# A nanobody against the PH domain of human PLEKHN1

The starting design was a nanobody (VHH) modelled against a β-strand of the PH domain of human pleckstrin homology domain-containing family N member 1. The structures and binding effects described here were computed, not measured.

Target sequence: VVHYAKVQLRFQHSQDVSDCYLELFPAHLYFQAHGSEGLTFQGLLPLTELSVCPLEGSREHAFQITGPLPAPLLVLCPSRAELDRWLYHLEKQTALL

Starting nanobody: EVQLVESGGGLVQPGRSLTLSCAASGFTVSDWEMGWYRQAPGKQRELVAAIEGYLIAYADSVKGRFTISRDNAKNSIYLQMNSLRPEDTALYYCAAYDYNIERRYWGQGTQVTVSS

Folding the sequences together gives this model.
Amino acid sequence: VVHYAKVQLRFQHSQDVSDCYLELFPAHLYFQAHGSEGLTFQGLLPLTELSVCPLEGSREHAFQITGPLPAPLLVLCPSRAELDRWLYHLEKQTALL
Amino acid sequence: EVQLVESGGGLVQPGRSLTLSCAASGFTVSDWEMGWYRQAPGKQRELVAAIEGYLIAYADSVKGRFTISRDNAKNSIYLQMNSLRPEDTALYYCAAYDYNIERRYWGQGTQVTVSS
């Protein structure tokens, strides 16, 4: 694991957020989140197919993941420092591919 | 024409495993939401597992025991069912969702029966 941290995930069109650990591997980003309605979501996302965009002008420390997903995934970090660590590690791992 | 053909159901003892297969035609499985649903007698049909792009969802009752997968070369999805329990007894359906016309297509189902 290159990096991992506890984050909140928010799916597009939902006010529901899920606490989970987001895990960065050398070529993939992984999460498993327990949602409402008795469902568990998981994603194993290849870094070569993702786009990462920091959210500008938000009070939240967040970035958005897009690519081969049905809808954009919002990642809410607990602090600016954690956001900066995520952006650094994602940029670094993507550049190595 | 969209077609979904399930196979792999059967009668098994508790604790055993089964693999369900769903061969799809008329569309590309990687372009649509694909899923497995099940319906026990007298119950509503419920989602068991779904896959769309690289996102997977499981019902909490099967998490850790069932695994959905997709084989794009065979245009198929699978459901690996481990540690089967009597409450997993149901008719299992493959389903596919077409976002363009907002329609879900269903297979005819394959029966899974778990009993001693």
């Amino acid at each position: 694991v290159v990096h991992y941290a506890k984050v909140q995930l928010r799916f597009q069109h939902s006010q529901d957020v899920s606490d989970c650990y987001l895990e960065l591997f050398p070529a993939h980003l992984y999460f498993q989140a327990h949602g409402s309605e008795g469902l568990t979501f998981q994603g194993l996302l290849p870094l070569t197919e993702l786009s990462v965009c920091p959210l500008e002008g938000s009070r939240e420390h967040a970035f958005q993941i897009t690519g081969p997903l049905p809808a954009p995934l919002l990642v809410l970090c607990p602090s600016r420092a954690e956001l900066d660590r995520w952006l650094y590690h994602l940029e670094k791992q993507t550049a190595l591919l | 024409e969209v077609q979904l053909v399930e196979s792999g159901g059967g009668l098994v003892q508790p604790g055993r495993s089964l693999t369900l297969s769903c061969a799809a035609s008329g569309f590309t499985v990687s372009d649509w939401e694909m899923g497995w649903y099940r319906q026990a007698p007298g119950k509503q049909r419920e989602l068991v597992a779904a896959i769309e792009g690289y996102l997977i969802a499981y019902a909490d009752s099967v998490k850790g025991r069932f695994t959905i997968s997709r084989d794009n070369a065979k245009n198929s999805i699978y459901l690996q069912m481990n540690s089967l329990r009597p409450e997993d007894t149901a008719l299992y359906y493959c389903a596919a969702y077409d976002y363009n016309i907002e329609r879900r297509y269903w297979g005819q189902g394959t029966q899974v029966t778990v009993s001693s």

Numbering is sequential along each chain, not by an antibody scheme. CDR2 and the adjoining framework formed the interface, with binder residues I56, Y58 and D60 making backbone hydrogen bonds to target Q42, T40 and G38, respectively. Binder L55 faced a hydrophobic patch around target F11 and F31, while binder Y54 lay against target L45, P46, E49 and P68.

## Step 1: L55→Q

Binder L55, in contact with target F11, F31 and P70, became glutamine. The mutation was predicted to weaken binding, and the starting design remained the running best. Glutamine could not be placed reliably, but a polar amide probably suited these nonpolar neighbors poorly.

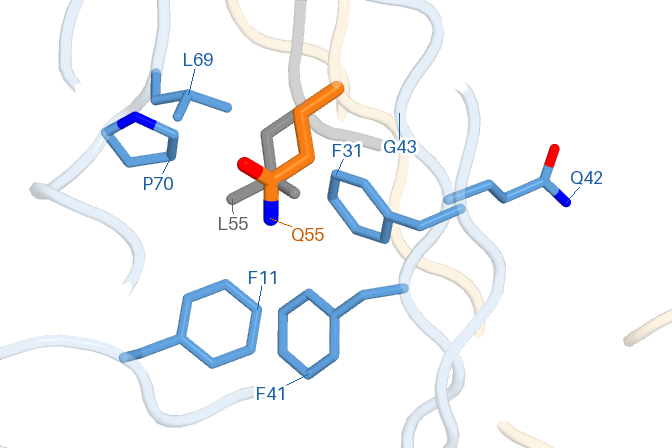
L55→Q near target F11, F31 and P70, with the old side chain gray, the new one orange and target residues blue. Only one of the repeated predictions is pictured each time, with dashes for its possible hydrogen bonds; the text counts only contacts that most of the models share.

## Step 2: A59→R

In CDR2, A59 only grazed target G38 and L39. Its replacement by arginine was favored by the calculation and carried forward. R59 brushed the same residues and target E37. Attraction to that glutamate was plausible, although such faint contacts did not explain the gain.

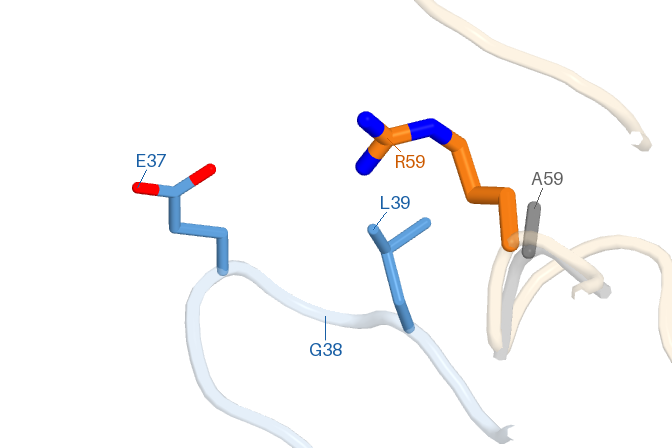
A59→R beside target E37, G38 and L39.

## Step 3: G53→Y + L55→K

Two CDR2 residues changed together: G53, which scarcely reached target P68, and L55, which rested on target F31. The pair was predicted to destabilize the complex and was dropped.

Y53 met target P68 and L69 and hydrogen-bonded to E49, while binder Y54 lost its own bond to E49. K55 lay among target F11, F31 and F41. Burying a charge or disturbing Y54 could each have been costly.

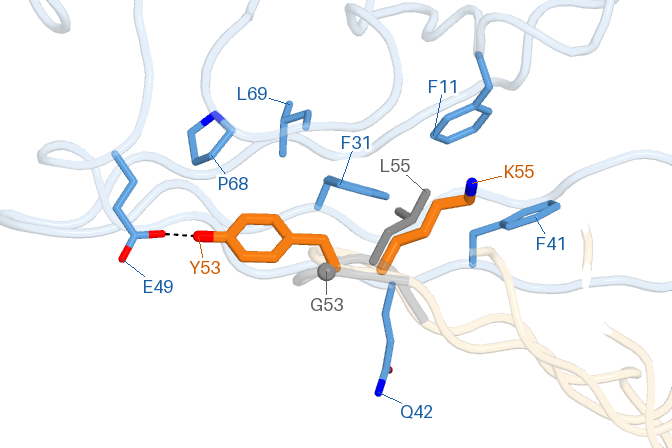
G53→Y + L55→K with target F11, F31, F41, E49, P68 and L69.

## Step 4: I56→N

Binder I56 held target Q42 through both a backbone hydrogen bond and side-chain packing. Asparagine left predicted binding about the same and was not kept. The packing disappeared but the bond survived, suggesting that the main chain mattered most here.

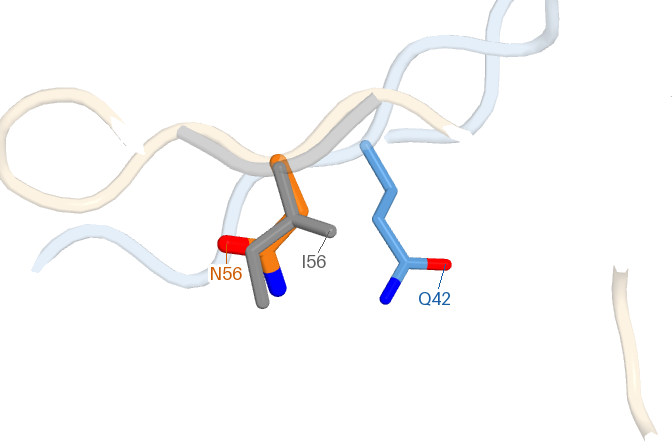
I56→N beside target Q42.

## Step 5: L55→G + Y58→R

Glycine replaced binder L55, which touched target F31, and arginine replaced Y58, the backbone partner of target T40. The calculation disfavored the combination, so the running best stood.

R58 preserved the backbone bond, but G55 only skimmed target Q42 and G43, and binder Y54 lost its hydrogen bond to target E49. Vacating the hydrophobic patch was a likely cost, though neither mutation was tested alone.

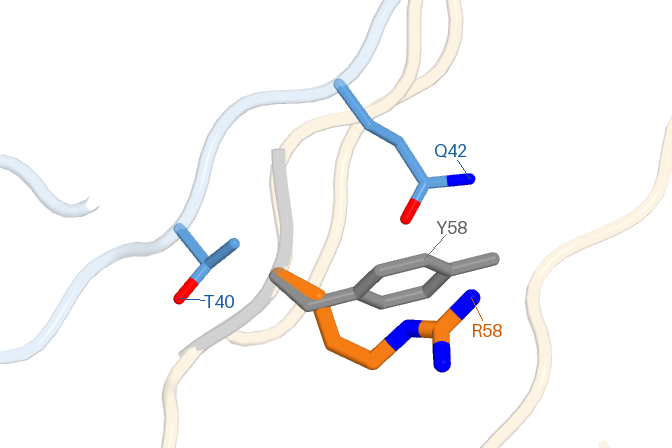
Y58→R, one of the two mutations, with target T40 and Q42.

## Step 6: I56→T

Binder I56, paired with target Q42, was next changed to threonine. Predicted binding hardly moved, and isoleucine stayed. Like asparagine, threonine retained the backbone bond without the packing, again implying a tolerant position.

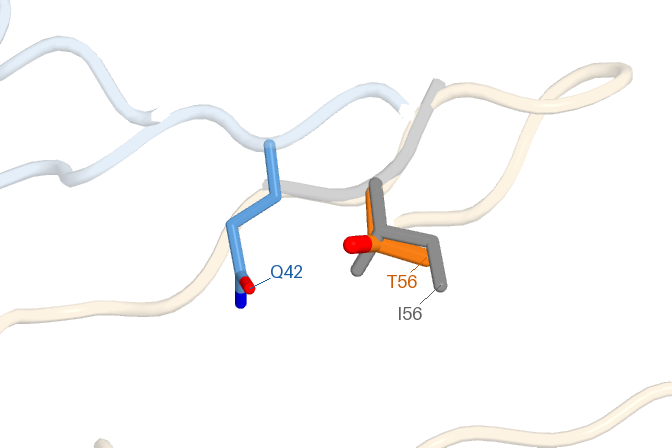
I56→T next to target Q42.

## Step 7: L55→I

Binder L55, resting on target F31, was exchanged for its isomer. Isoleucine was predicted to strengthen binding and joined R59 in the running best. I55 reached both target F11 and F31, although binder I56 and D60 lost some contacts. Branching closer to the backbone may have fitted the aromatic patch better while keeping it nonpolar.

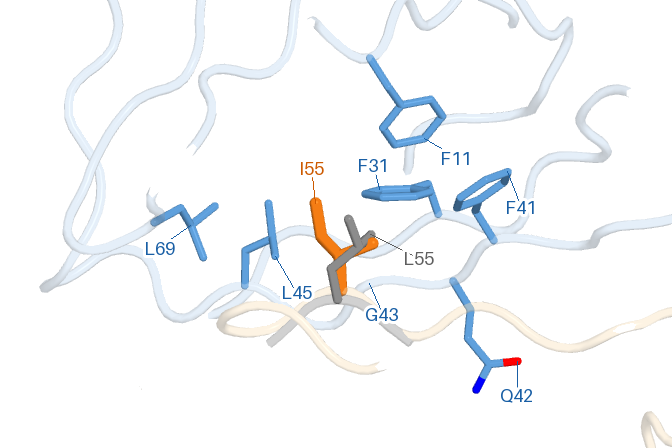
L55→I among target F11, F31, F41 and L69.

## Step 8: E52→F + I55→L

In CDR2, E52 lay against target P70 and became phenylalanine, while I55, touching target F11 and F31, reverted to leucine. Together they were predicted to impair binding, and neither was retained.

F52 still met target P70, and L55 touched target F11, F31 and L69, so the contacts offered no clear explanation. Undoing the previous step may have been enough, leaving the effect of F52 uncertain.

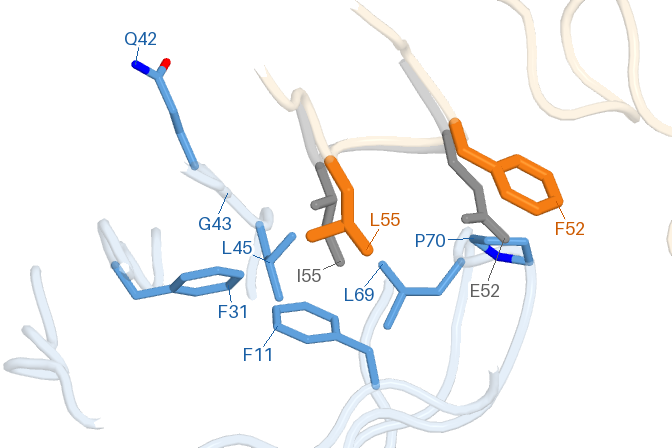
E52→F + I55→L with target F11, F31, L69 and P70.

## Step 9: A57→V

Valine replaced A57, a CDR2 residue seated on target F41. The calculation showed no clear preference, and alanine remained. V57 additionally reached target L39, so there appeared to be room for a larger side chain but little reward for it.

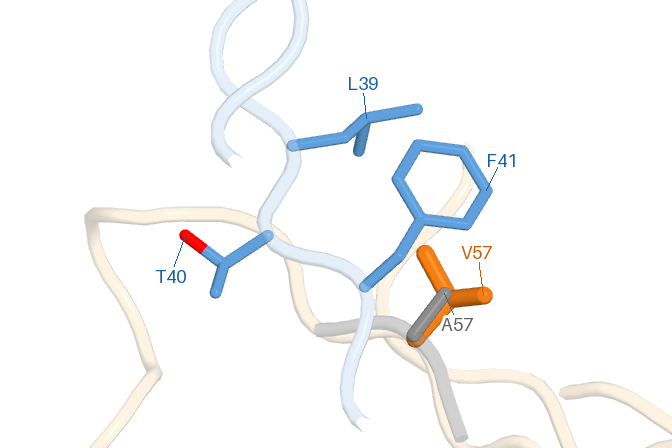
A57→V beside target L39, T40 and F41.

## Step 10: Y58→F + Y99→F

Two binder tyrosines lost their hydroxyls: Y58, bonded to the backbone of target T40, and Y99 in CDR3, which touched target H13 and P70. Predicted binding was essentially unchanged, as was the running best.

F58 kept the backbone bond and leaned on target T40, while F99 retained target P70 but lost H13. Neither hydroxyl seemed essential.

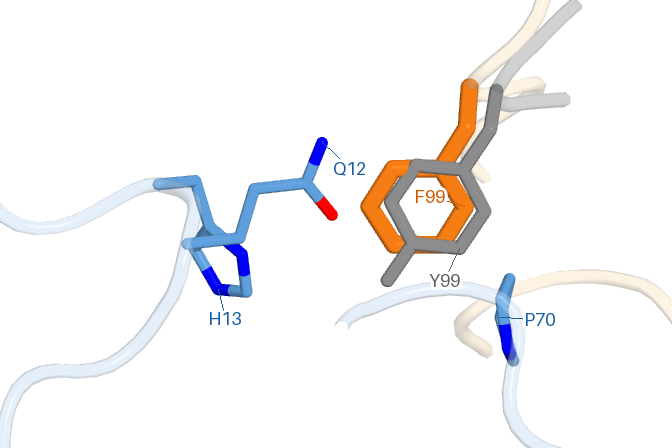
Y99→F, one of the two mutations, with target Q12, H13 and P70.

## Step 11: Y54→T

Binder Y54 covered target L45, P46 and E49 and hydrogen-bonded to the glutamate. Threonine in its place was predicted to weaken binding greatly and was rejected. T54 bonded to the backbone of target L44 but lost the tyrosine's contacts, probably because it was too short to span that surface.

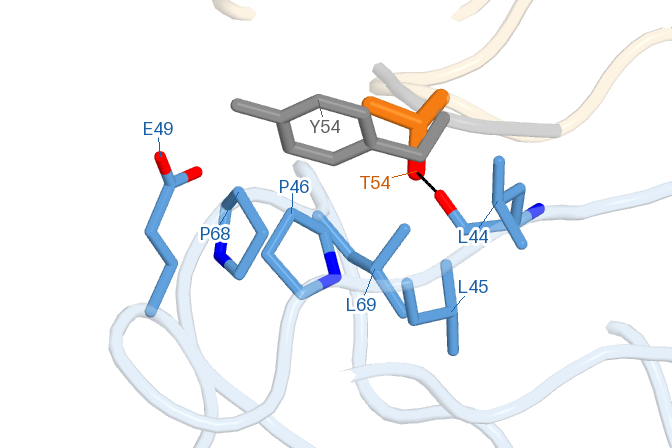
Y54→T with target L44, L45, P46 and E49.

## Step 12: Y54→F

Phenylalanine removed only the hydroxyl of binder Y54, the hydrogen-bond partner of target E49. The mutation was about neutral in the calculation and was not adopted. F54 covered target L45, P46, E49 and P68 and made a backbone bond with L44. The ring's packing therefore seemed to matter more than the bond to E49.

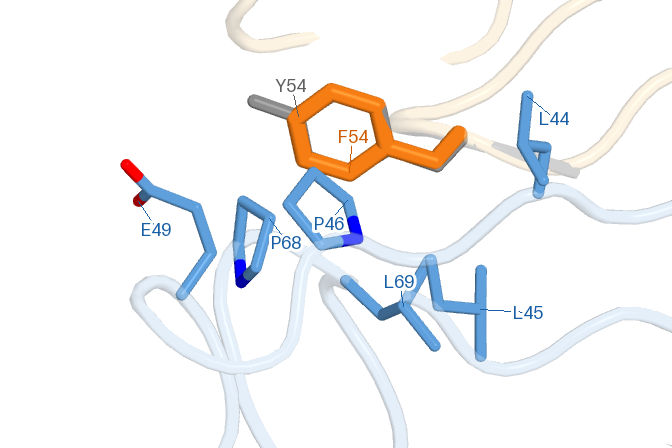
Y54→F with target L44, L45, P46, E49 and P68.

## Step 13: Y58→F

Binder Y58, paired with target T40, now became phenylalanine on its own. The complex was predicted to be about as stable, and tyrosine stayed. F58 kept the backbone bond and rested on T40, while binder K63 lost contact there and I55 lost target F11. As at position 56, main-chain pairing appeared to be the chief contribution.

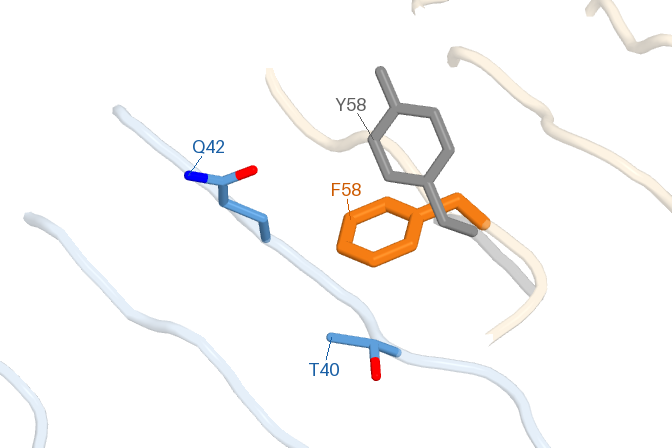
Y58→F beside target T40 and Q42.

## Step 14: Y54→R

Arginine replaced binder Y54 over target L45, P46 and E49. Predicted binding was similar, so the running best kept tyrosine. R54 lay along target P46 and P68, made a backbone bond with P68 and formed a salt bridge with E49. Its length and complementary charge probably compensated for the missing ring.

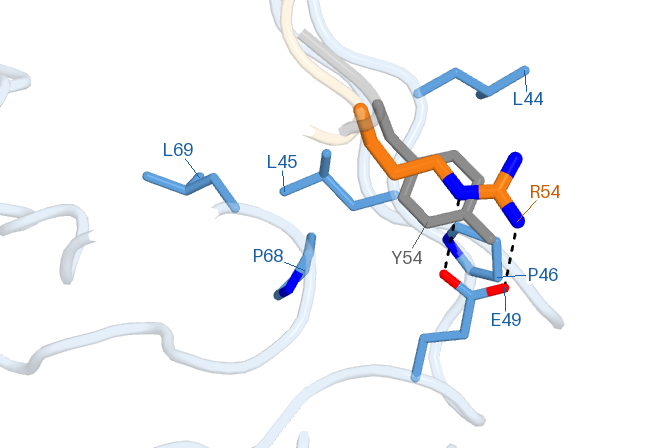
Y54→R with target P46, E49 and P68.

## Step 15: E33→R

E33, in CDR1, had no lasting contact with the target. Reversing its charge with arginine was predicted to improve binding, and R33 was carried forward with I55 and R59. The new side chain lay against target H13. Either that added contact or the removal of an acidic group could have accounted for the gain.

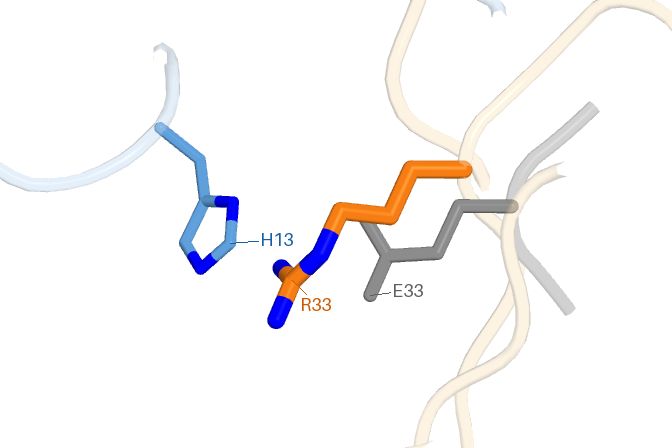
E33→R beside target H13.

## Step 16: A57→Q

Binder A57, on target F41, became glutamine. This made little difference to predicted binding and left the running best in place. Q57 touched target L39 and F41, and binder R59 also settled against L39. As with valine, extra contact brought no evident benefit.

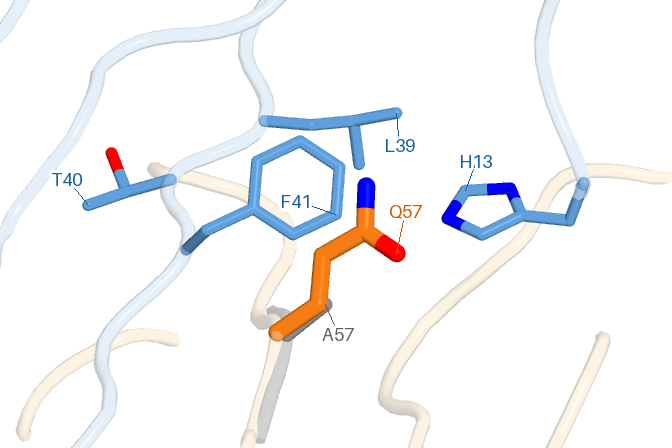
A57→Q with target H13, L39, T40 and F41.

## Step 17: Y99→M

In the running best, binder Y99 spread across target Q12, H13, P70 and A71. Methionine was disfavored by the calculation and discarded. M99 retained only H13 and P70. Since phenylalanine had been tolerated earlier despite reduced contact, a flat, rigid ring may have suited these loops better than a flexible chain.

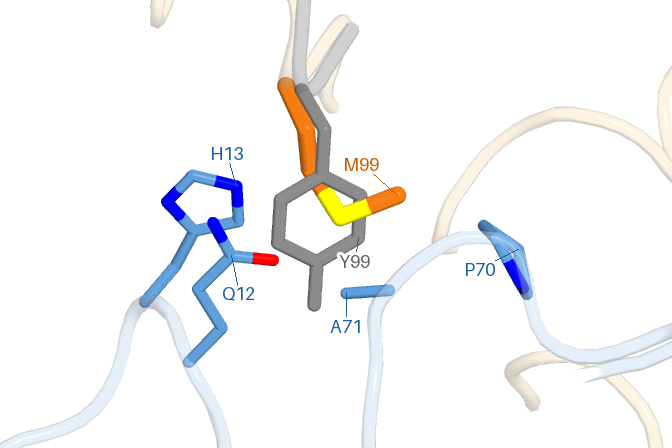
Y99→M among target Q12, H13, P70 and A71.

## Step 18: R33→H + A57→Q

Histidine replaced binder R33, against target H13, and glutamine replaced A57, against target F41. The pair was predicted to stabilize the complex and became the running best.

Both positions kept their partners. In CDR3, Y97 now touched target H13 and R104 hydrogen-bonded to it, while binder R59 gained contact with target L39. Because A57→Q alone had been neutral, H33 was the likelier cause, by itself or together with Q57. Its shorter side chain may have let CDR3 approach H13.

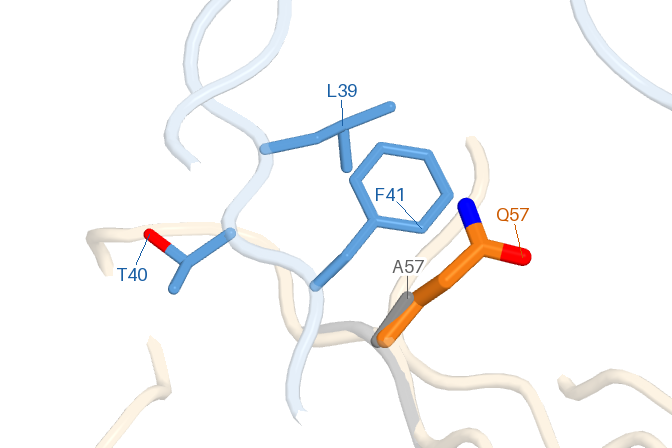
A57→Q, one of the two mutations, with target L39, T40 and F41.

## Step 19: Y54→S

Binder Y54 lay over target L45, P46, E49 and P68, with hydrogen bonds to E49 and the L44 backbone. Serine was predicted to impair binding severely and was not kept. S54 made only glancing contacts around target Q42 to P46 and L69. Like threonine, it was probably too small to cover the site.

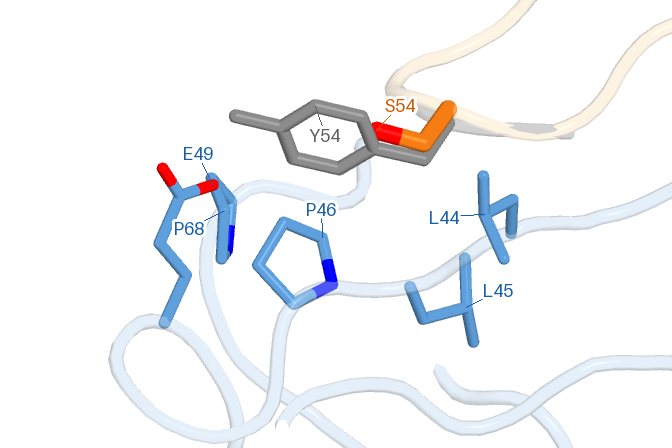
Y54→S with target L44, L45, P46, E49 and P68.

## The overall best design

The best design came from step 18 and differed from the start by E33→H + L55→I + A57→Q + A59→R. It was predicted to bind far better than the starting nanobody, and its interface was modelled with confidence.

Final nanobody: EVQLVESGGGLVQPGRSLTLSCAASGFTVSDWHMGWYRQAPGKQRELVAAIEGYIIQYRDSVKGRFTISRDNAKNSIYLQMNSLRPEDTALYYCAAYDYNIERRYWGQGTQVTVSS

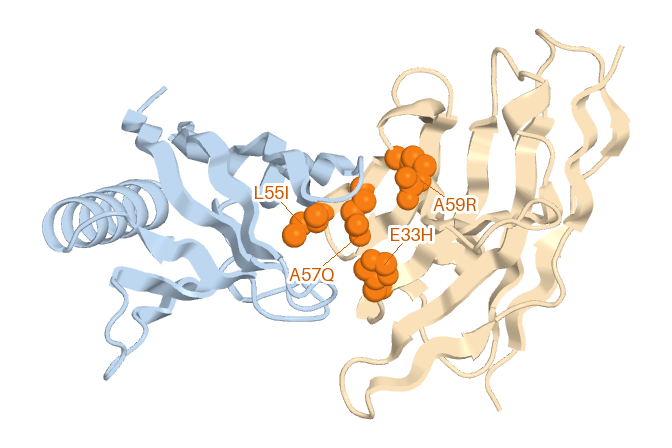
The whole final complex, with the target pale blue, the binder pale orange and the side chains that differ from the start as orange spheres.

## What the predictions favored

The favored designs paired the backbone of binder positions 56, 58 and 60 with target Q42, T40 and G38. Side chains along this stretch had some freedom: position 56 accepted asparagine or threonine, 57 valine or glutamine, and 58 phenylalanine.

Binder positions 54 and 55 were more demanding. At 54, the predictions called for a large side chain able to reach across target P46 and E49, with tyrosine, phenylalanine and arginine about equal. At 55, they preferred a hydrophobic residue against target F11 and F31, isoleucine more than leucine.

Around this core, the calculation favored binder arginine at 59 near target E37 and an aromatic ring at 99 against target P70. At binder position 33, facing target H13, arginine was preferred to glutamate, and histidine accompanied by Q57 fared better still.

The predictions argued most strongly against small polar residues at 54. They also disfavored glutamine at 55, methionine at 99, and the combinations that put lysine or glycine at 55.